A minibinder and its variants against ribonuclease VapC

The starting design is a helical minibinder of 83 residues that rests mainly through its second and fourth helices on the target, the archaeal ribonuclease VapC. All structures and outcomes here are model predictions, and experiments might show something different.

Target sequence: MIVVDASALVKYILHEEGWDRVAFYIREMRPLYSVDHVVKEVGNALWKHSLKKVVDTTTVLKLFQAFLRLIETEVIVVEPEIKYVQSALEIALQEGITLYDALYIAQAQRLGAPMITSDRKQAEVATRLGIHVHLIA

Starting design: SRLVEMGVKHLKKAVEENKEVEPKFRIPILLAALLEIFLTYDYNIKEEEELKEEVKKILKKEGFEKLLEEVDYFVDVFIKRLQ

Predicted starting complex, target first:
């Protein structure tokens, strides 16, 4: 099992550099865990790419539907953020990161699971807290 | 088998419906279609192996050789989940 944050999932869904490394962990570290907040973060990232004309609107909707399929099939198991939000706030205050980023770290701590991220600051904080991290550069 | 033919038809429809999508974005969409096929049709183990081979043929023909490792792995995972 491994916790995945939005940065890694966006890289996978948008087929950005490193997507194949994320695909490797999808295959090897099942089940993937995340918090339900990730749905909004991925959706917002896709929306931002459409504003920049990187991806057209029809494709954004198809990519988002593909992402939701991963949740429906439990390729990604999402948990309610409310389960972790108090611990996440403590981490955010202690480490100086956003509450949103801290949610994934709090989940990884509680599960005793490693974490995958493409965010260098996220990886640094998680490592300081004793979480084994796979950074997708 | 009849169920394998239905799954192949489903994938071919997904390939056709997404021909206007930029090639790199077709990859996650087609992977999601494969997952949907295994959820929609109730394959036994032999049918899953047959479907895997037909899917690989389609993906090779369409230029998606990079997906072949993903197909093998997702099919194997679904077989294990059904057991």
């Amino acid at each position: 099992m491994i916790v995945v944050d939005a940065s890694a999932l966006v890289k996978y869904i948008l087929h950005e550099e490193g997507w194949d490394r994320v695909a490797f962990y999808i295959r090897e570290m099942r089940p993937l865990y995340s918090v339900d907040h990730v749905v909004k973060e991925v959706g917002n990232a896709l929306w931002k790419h459409s504003l920049k004309k990187v991806v057209d609107t029809t494709t954004v909707l198809k990519l988002f539907q593909a992402f939701l399929r991963l949740i429906e099939t439990e390729v990604i198991v999402v948990e309610p953020e409310i389960k972790y939000v108090q611990s996440a706030l403590e981490i955010a205050l202690q480490e100086g990161i956003t509450l949103y980023d801290a949610l994934y770290i709090a989940q990884a701590q509680r599960l005793g699971a490693p974490m995958i991220t493409s965010d260098r600051k996220q990886a640094e904080v998680a490592t300081r807290l004793g979480i084994h991290v796979h950074l997708i550069a | 088998s009849r169920l394998v033919e239905m799954g192949v038809k489903h994938l071919k429809k997904a390939v056709e419906e997404n021909k206007e999508v930029e090639p790199k974005f077709r990859i996650p969409i087609l992977l999601a279609a494969l997952l949907e096929i295994f959820l929609t049709y109730d394959y036994n183990i032999k049918e899953e192996e047959e479907l895997k081979e037909e899917v690989k043929k389609i993906l090779k023909k369409e230029g998606f050789e990079k997906l072949l490792e993903e197909v093998d792995y997702f099919v194997d995972v679904f077989i294990k989940r059904l057991q």

The binder's helix 2 covers a largely nonpolar patch around target Leu14, Leu63 and Ala66, while helix 4 meets target Arg27 and Arg30. Helix 1 adds hydrogen bonding to target Lys62. Each step edits the best binder so far, called the incumbent.

What happens with leucine in place of Ile29, which lies against target Lys62 and Leu63, and glutamine in place of Val77, which touches target Arg30? The predicted effect is negative, and the pair is dropped. The variant cannot be placed reliably on the target, so contacts do not explain the loss.

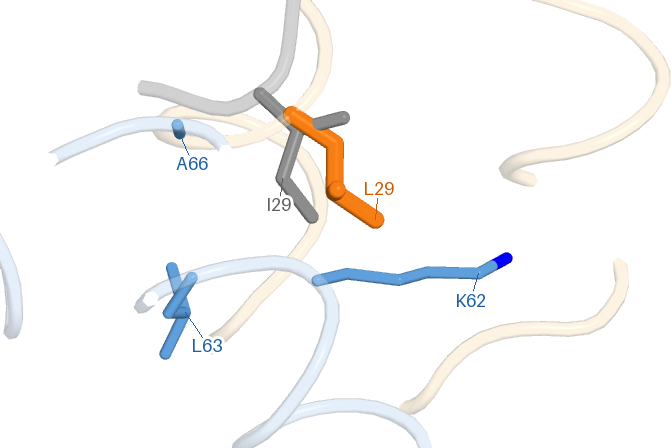
Leucine in place of Ile29, overlaid on the earlier pose near target Lys62, Leu63 and Ala66, with the old side chain gray, the new one orange and target residues blue. These views use one predicted model apiece and draw its polar contacts as dashes; the text goes by what most predictions agree on, which may be fewer bonds.

How does the binder fare with valine in place of Phe25 and methionine in place of Leu39? In helix 2, Phe25 nestles among target Leu14, Val55, Thr59 and Leu63, and Leu39 meets target Thr73. The result is a large predicted loss, with no dependable binding arrangement. Valine may be too small to fill the ring's space, though methionine could share the blame.

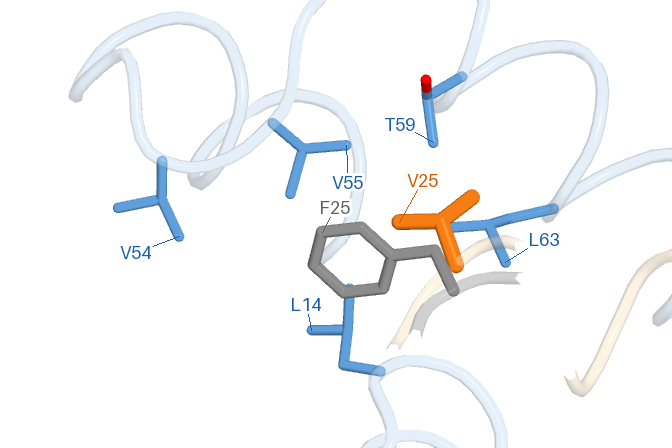
Valine in place of Phe25, overlaid on the earlier pose among target Leu14, Val55, Thr59 and Leu63.

What about asparagine in place of Tyr73, which leans on target Arg27 and hydrogen bonds to its backbone? This is predicted to be harmless, and the incumbent stays. Asparagine hardly reaches the arginine, but new helix 4 contacts, from binder Glu70, Phe74 and Val77, may compensate.

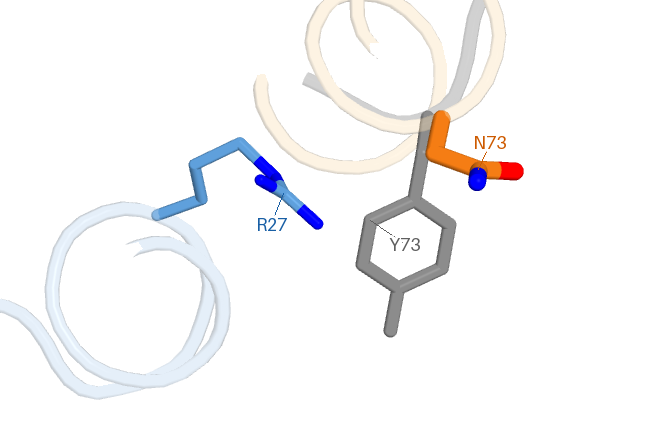
Asparagine in place of Tyr73 beside target Arg27, with the old binder overlaid on the new pose.

What follows from glycine in place of Ala32, which sits in helix 2 against target Ala66 and Arg69? The edit is predicted to be helpful and is carried forward. Glycine only grazes those residues, while binder Leu39 now reaches target Glu72. Removing the methyl group may let the helix settle more comfortably.

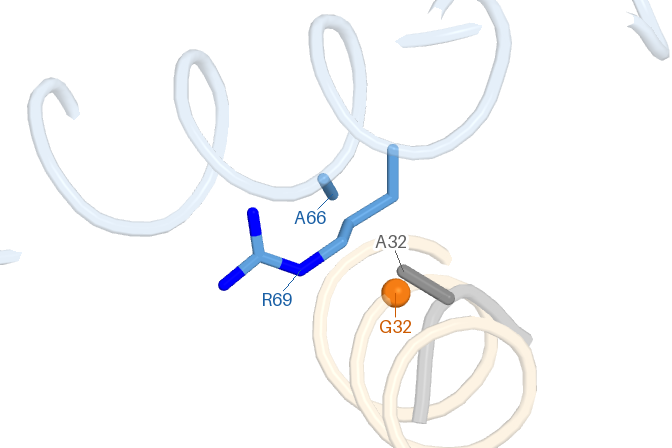
Glycine in place of Ala32, opposite target Ala66 and Arg69.

Does lysine in place of Arg81, now just brushing target Glu72 and Thr73, change anything? The two designs are level by the score, so arginine stays. Lysine keeps the positive charge and hydrogen bonds to the backbone of target Thr73, apparently to little benefit.

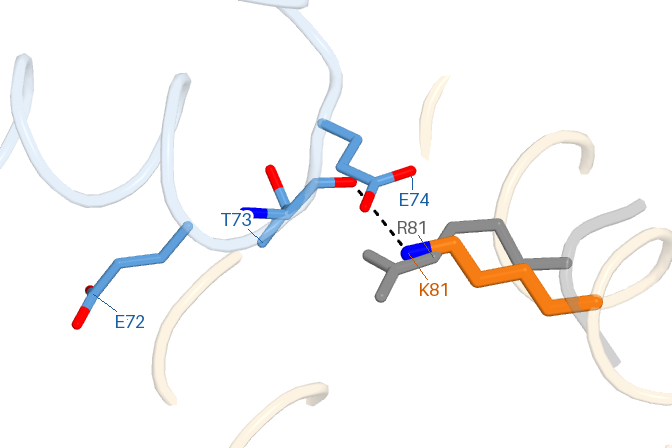
Lysine in place of Arg81, near target Glu72, Thr73 and Glu74.

And valine in place of Ile27, a helix 2 neighbour of target His15? The predicted effect is neutral, and the edit is set aside. Valine holds the same contact, suggesting that isoleucine's extra carbon contributes little.

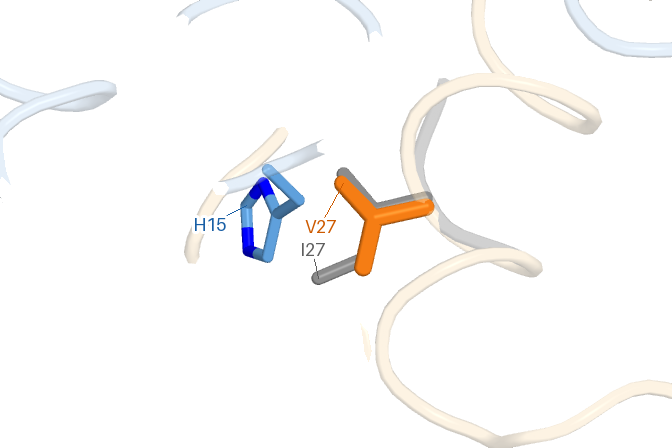
Valine in place of Ile27, beside target His15.

What does tyrosine in place of Phe25 do among target Leu14, Val55, Thr59 and Leu63? By the model, the variant is about as likely to bind, and phenylalanine remains. Tyrosine keeps all those neighbours, so the site seems to accept either aromatic ring.

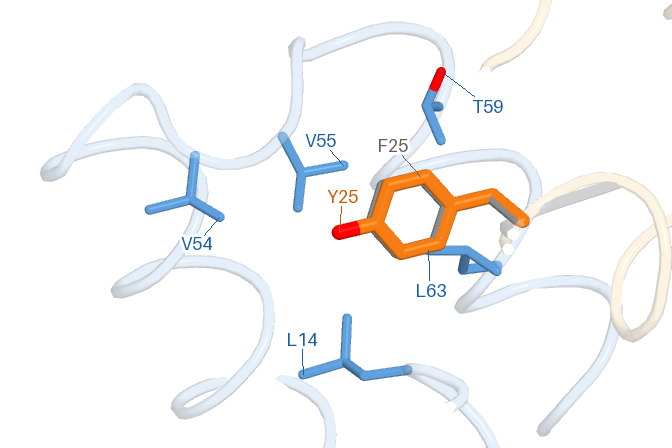
Tyrosine in place of Phe25, among target Leu14, Val55, Thr59 and Leu63.

How about glutamine in place of Phe78, which rests on target Thr73 from helix 4? This brings a predicted gain and a new incumbent. Glutamine keeps the contact and adds a hydrogen bond to that threonine's backbone. An amide can satisfy a backbone polar group as a phenyl ring cannot, which probably accounts for the difference.

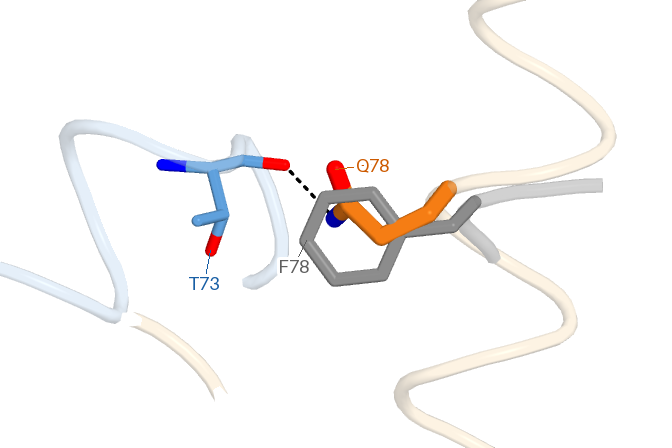
Glutamine in place of Phe78, beside target Thr73.

What comes of arginine in place of Asn18 together with tyrosine in place of Leu35? Asn18 hydrogen bonds to target Lys62, and Leu35 tucks against target Arg69, Leu70 and Thr73. The variant is far inferior by the score, and its placement is uncertain. Arginine could repel the lysine, or tyrosine could crowd the leucine's site.

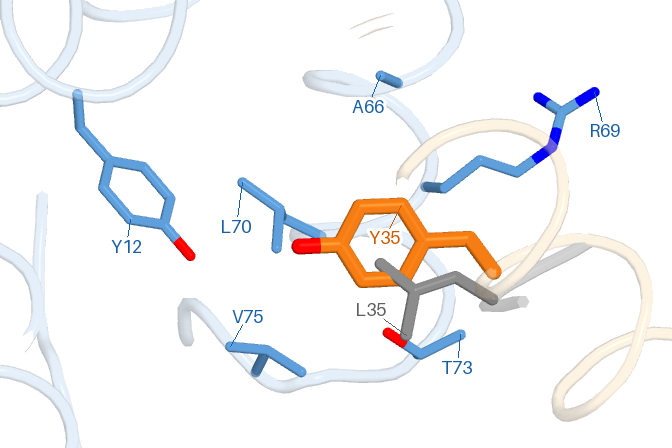
Tyrosine in place of Leu35, overlaid on the earlier pose near target Arg69, Leu70 and Thr73.

What is the effect of leucine in place of Glu48 and proline in place of Glu69? Glu48, in helix 3, has no lasting target contact, while Glu69, in helix 4, forms a salt bridge with target Arg27. The predicted effect is positive, and both edits are kept. Leucine stays off the interface, proline touches the arginine without the bridge, and binder Arg81 now lies against target Glu74. Proline may steady the beginning of its helix, but neither edit is tested alone.

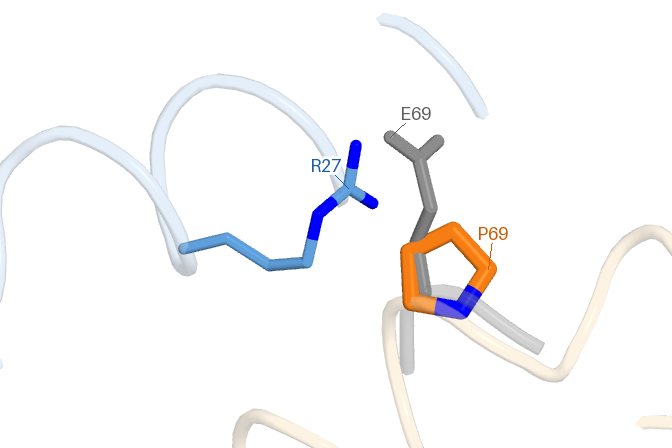
Proline in place of Glu69, beside target Arg27.

Where do aspartate in place of Leu67 and lysine in place of Arg81 lead? Leu67 has no consistent target partner, while Arg81 touches target Thr73 and pairs its charge with target Glu74. The variant is superior by the score and becomes the incumbent. Aspartate hydrogen bonds to target His15 and meets target Trp19, and lysine preserves the salt bridge. The new polar contact is a plausible cause, since lysine alone was neutral earlier, although in a different background.

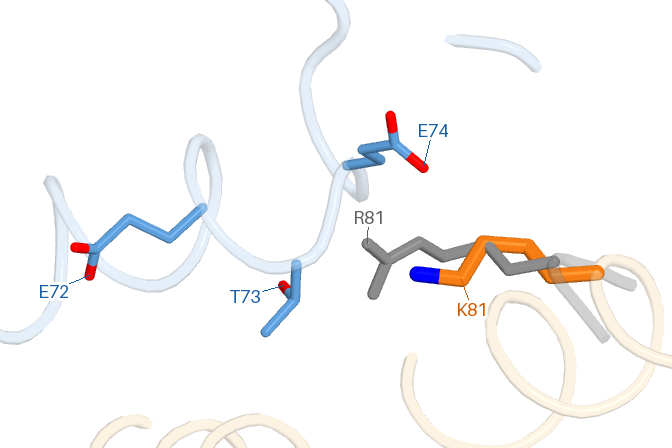
Lysine in place of Arg81, with target Glu72, Thr73 and Glu74.

Does glutamate in place of Asp67 matter next to target His15 and Trp19? There is no clear predicted gain or loss, so aspartate stays. The longer acid retains both the hydrogen bond and the tryptophan contact, implying some latitude in length.

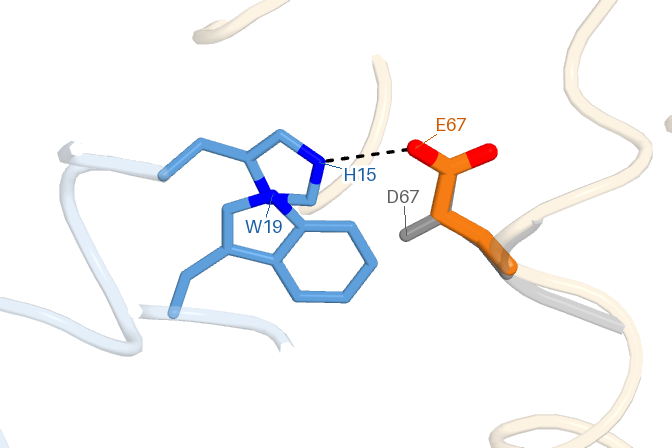
Glutamate in place of Asp67, near target His15 and Trp19.

What of tryptophan in place of Lys24, which skims target Leu14 and His15, with tyrosine in place of Leu35, seated against target Arg69, Leu70 and Thr73? By the model, this variant is much less likely to bind, and no trustworthy complex emerges. Both variants carrying Tyr35 fare badly, which casts suspicion on its bulk without clearing the accompanying edits.

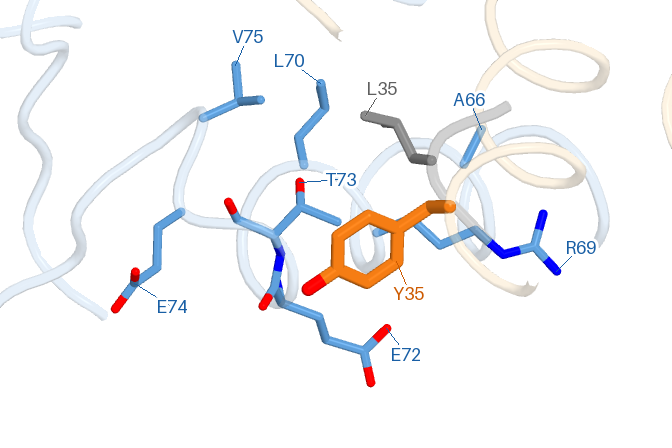
Tyrosine in place of Leu35, superimposed on the earlier pose by target Ala66, Arg69, Leu70 and Thr73.

How do tyrosine in place of Asp67 and glutamine in place of Phe74 compare with the incumbent? Asp67 hydrogen bonds to target His15, and Phe74 covers target Leu70 and Val75. The pair is predicted to be harmful. Tyrosine touches the histidine without that bond, and glutamine keeps only the valine contact. Either the missing bond or the reduced nonpolar cover could be responsible.

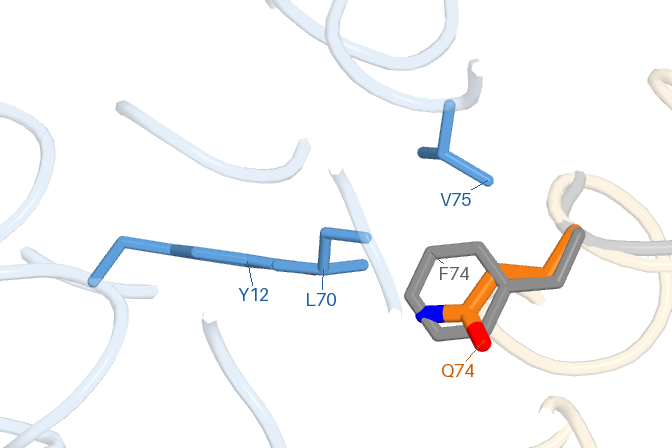
Glutamine in place of Phe74, near target Tyr12, Leu70 and Val75.

What happens with methionine in place of Glu36, the salt bridge partner of target Arg69? The edit is predicted to be harmless but is not adopted. Methionine still lies along the arginine, which now hydrogen bonds to the backbone of binder Gly32, perhaps offsetting the lost charge pair.

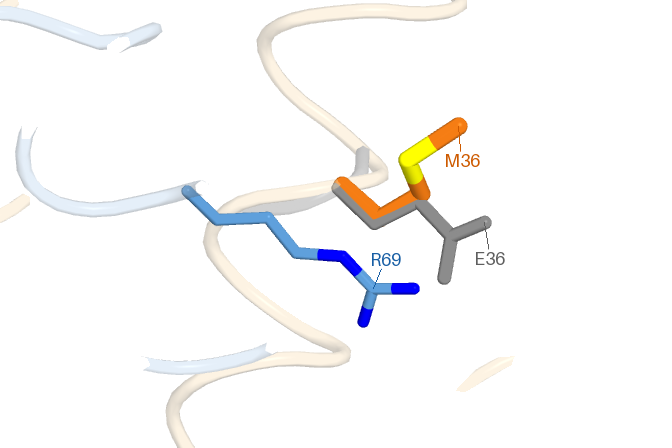
Methionine in place of Glu36, beside target Arg69.

And valine in place of Asp76, which scarcely reaches target Arg30 from helix 4? The predicted effect is negligible, leaving the incumbent unchanged. Valine is just as marginal a contact, so this position probably matters little to the interface.

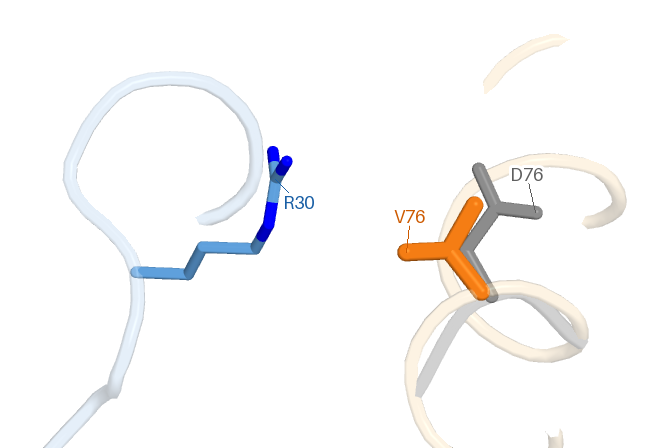
Valine in place of Asp76, near target Arg30.

What about asparagine in place of Lys24, at the fringe of target Leu14 and His15? It roughly ties by the score, and lysine stays. Asparagine sits more fully against the histidine, but that contact seems to add little.

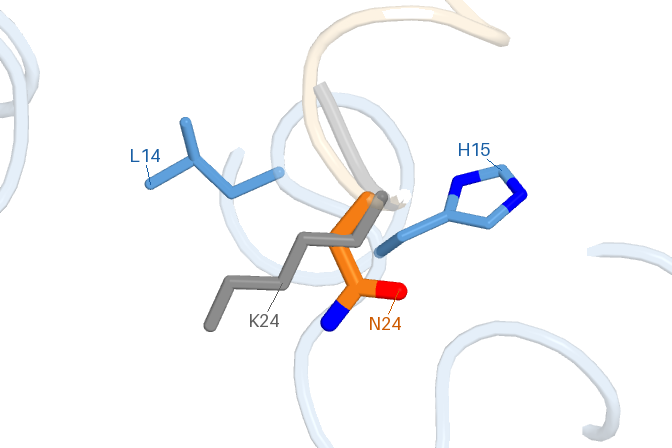
Asparagine in place of Lys24, near target Leu14 and His15.

How does tryptophan in place of Leu39 fare against target Glu72 and Thr73? It gives a predicted loss and is dropped. Tryptophan keeps only the glutamate contact, and binder Phe38 also loses touch with the threonine. The large ring may keep this part of helix 2 from seating closely.

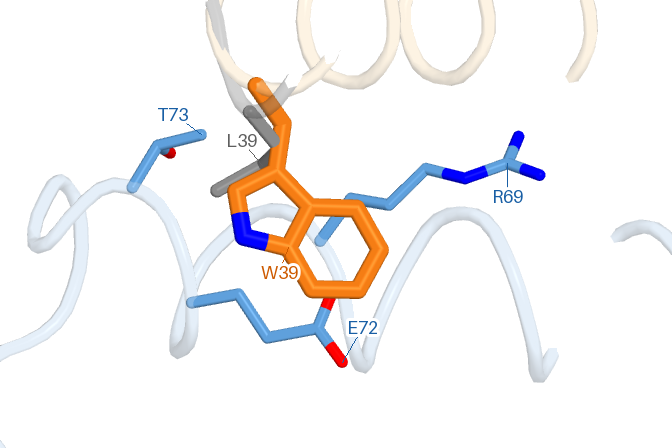
Tryptophan in place of Leu39, near target Arg69, Glu72 and Thr73.

The best design overall carries Gly32, Leu48, Asp67, Pro69, Gln78 and Lys81. It is far superior to the start by the score, and its interface is predicted with confidence.

Final design: SRLVEMGVKHLKKAVEENKEVEPKFRIPILLGALLEIFLTYDYNIKELEELKEEVKKILKKEGFEKDLPEVDYFVDVQIKKLQ

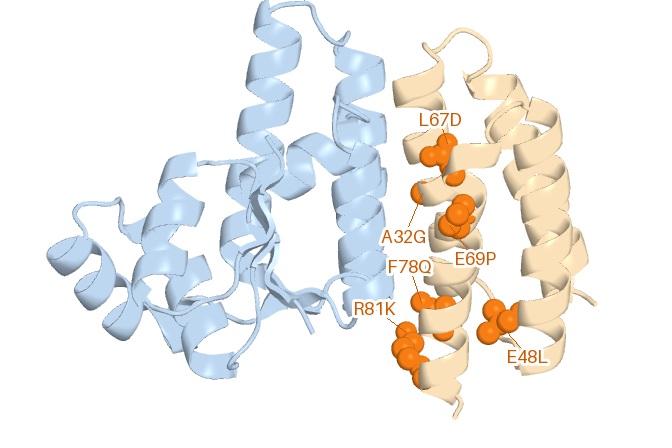
The whole final complex, with the target pale blue, the binder pale orange and side chains that differ from the start as orange spheres.

What does this target want from a binder? The predictions favor a nonpolar core: an aromatic ring at binder position 25, leucines at 35 and 39, and phenylalanine at 74, though much of that evidence comes from paired edits. They prefer glycine to alanine at 32. Around the core they favor polar partners, with glutamine at 78 for the backbone of target Thr73, an acid at 67 for target His15, and a positive charge at 81 for target Glu74. Binder positions 24, 27, 36, 73 and 76 each tolerate a replacement. The predictions argue against tryptophan at 39 and, less certainly, against tyrosine at 35 or 67, valine at 25 and glutamine at 74.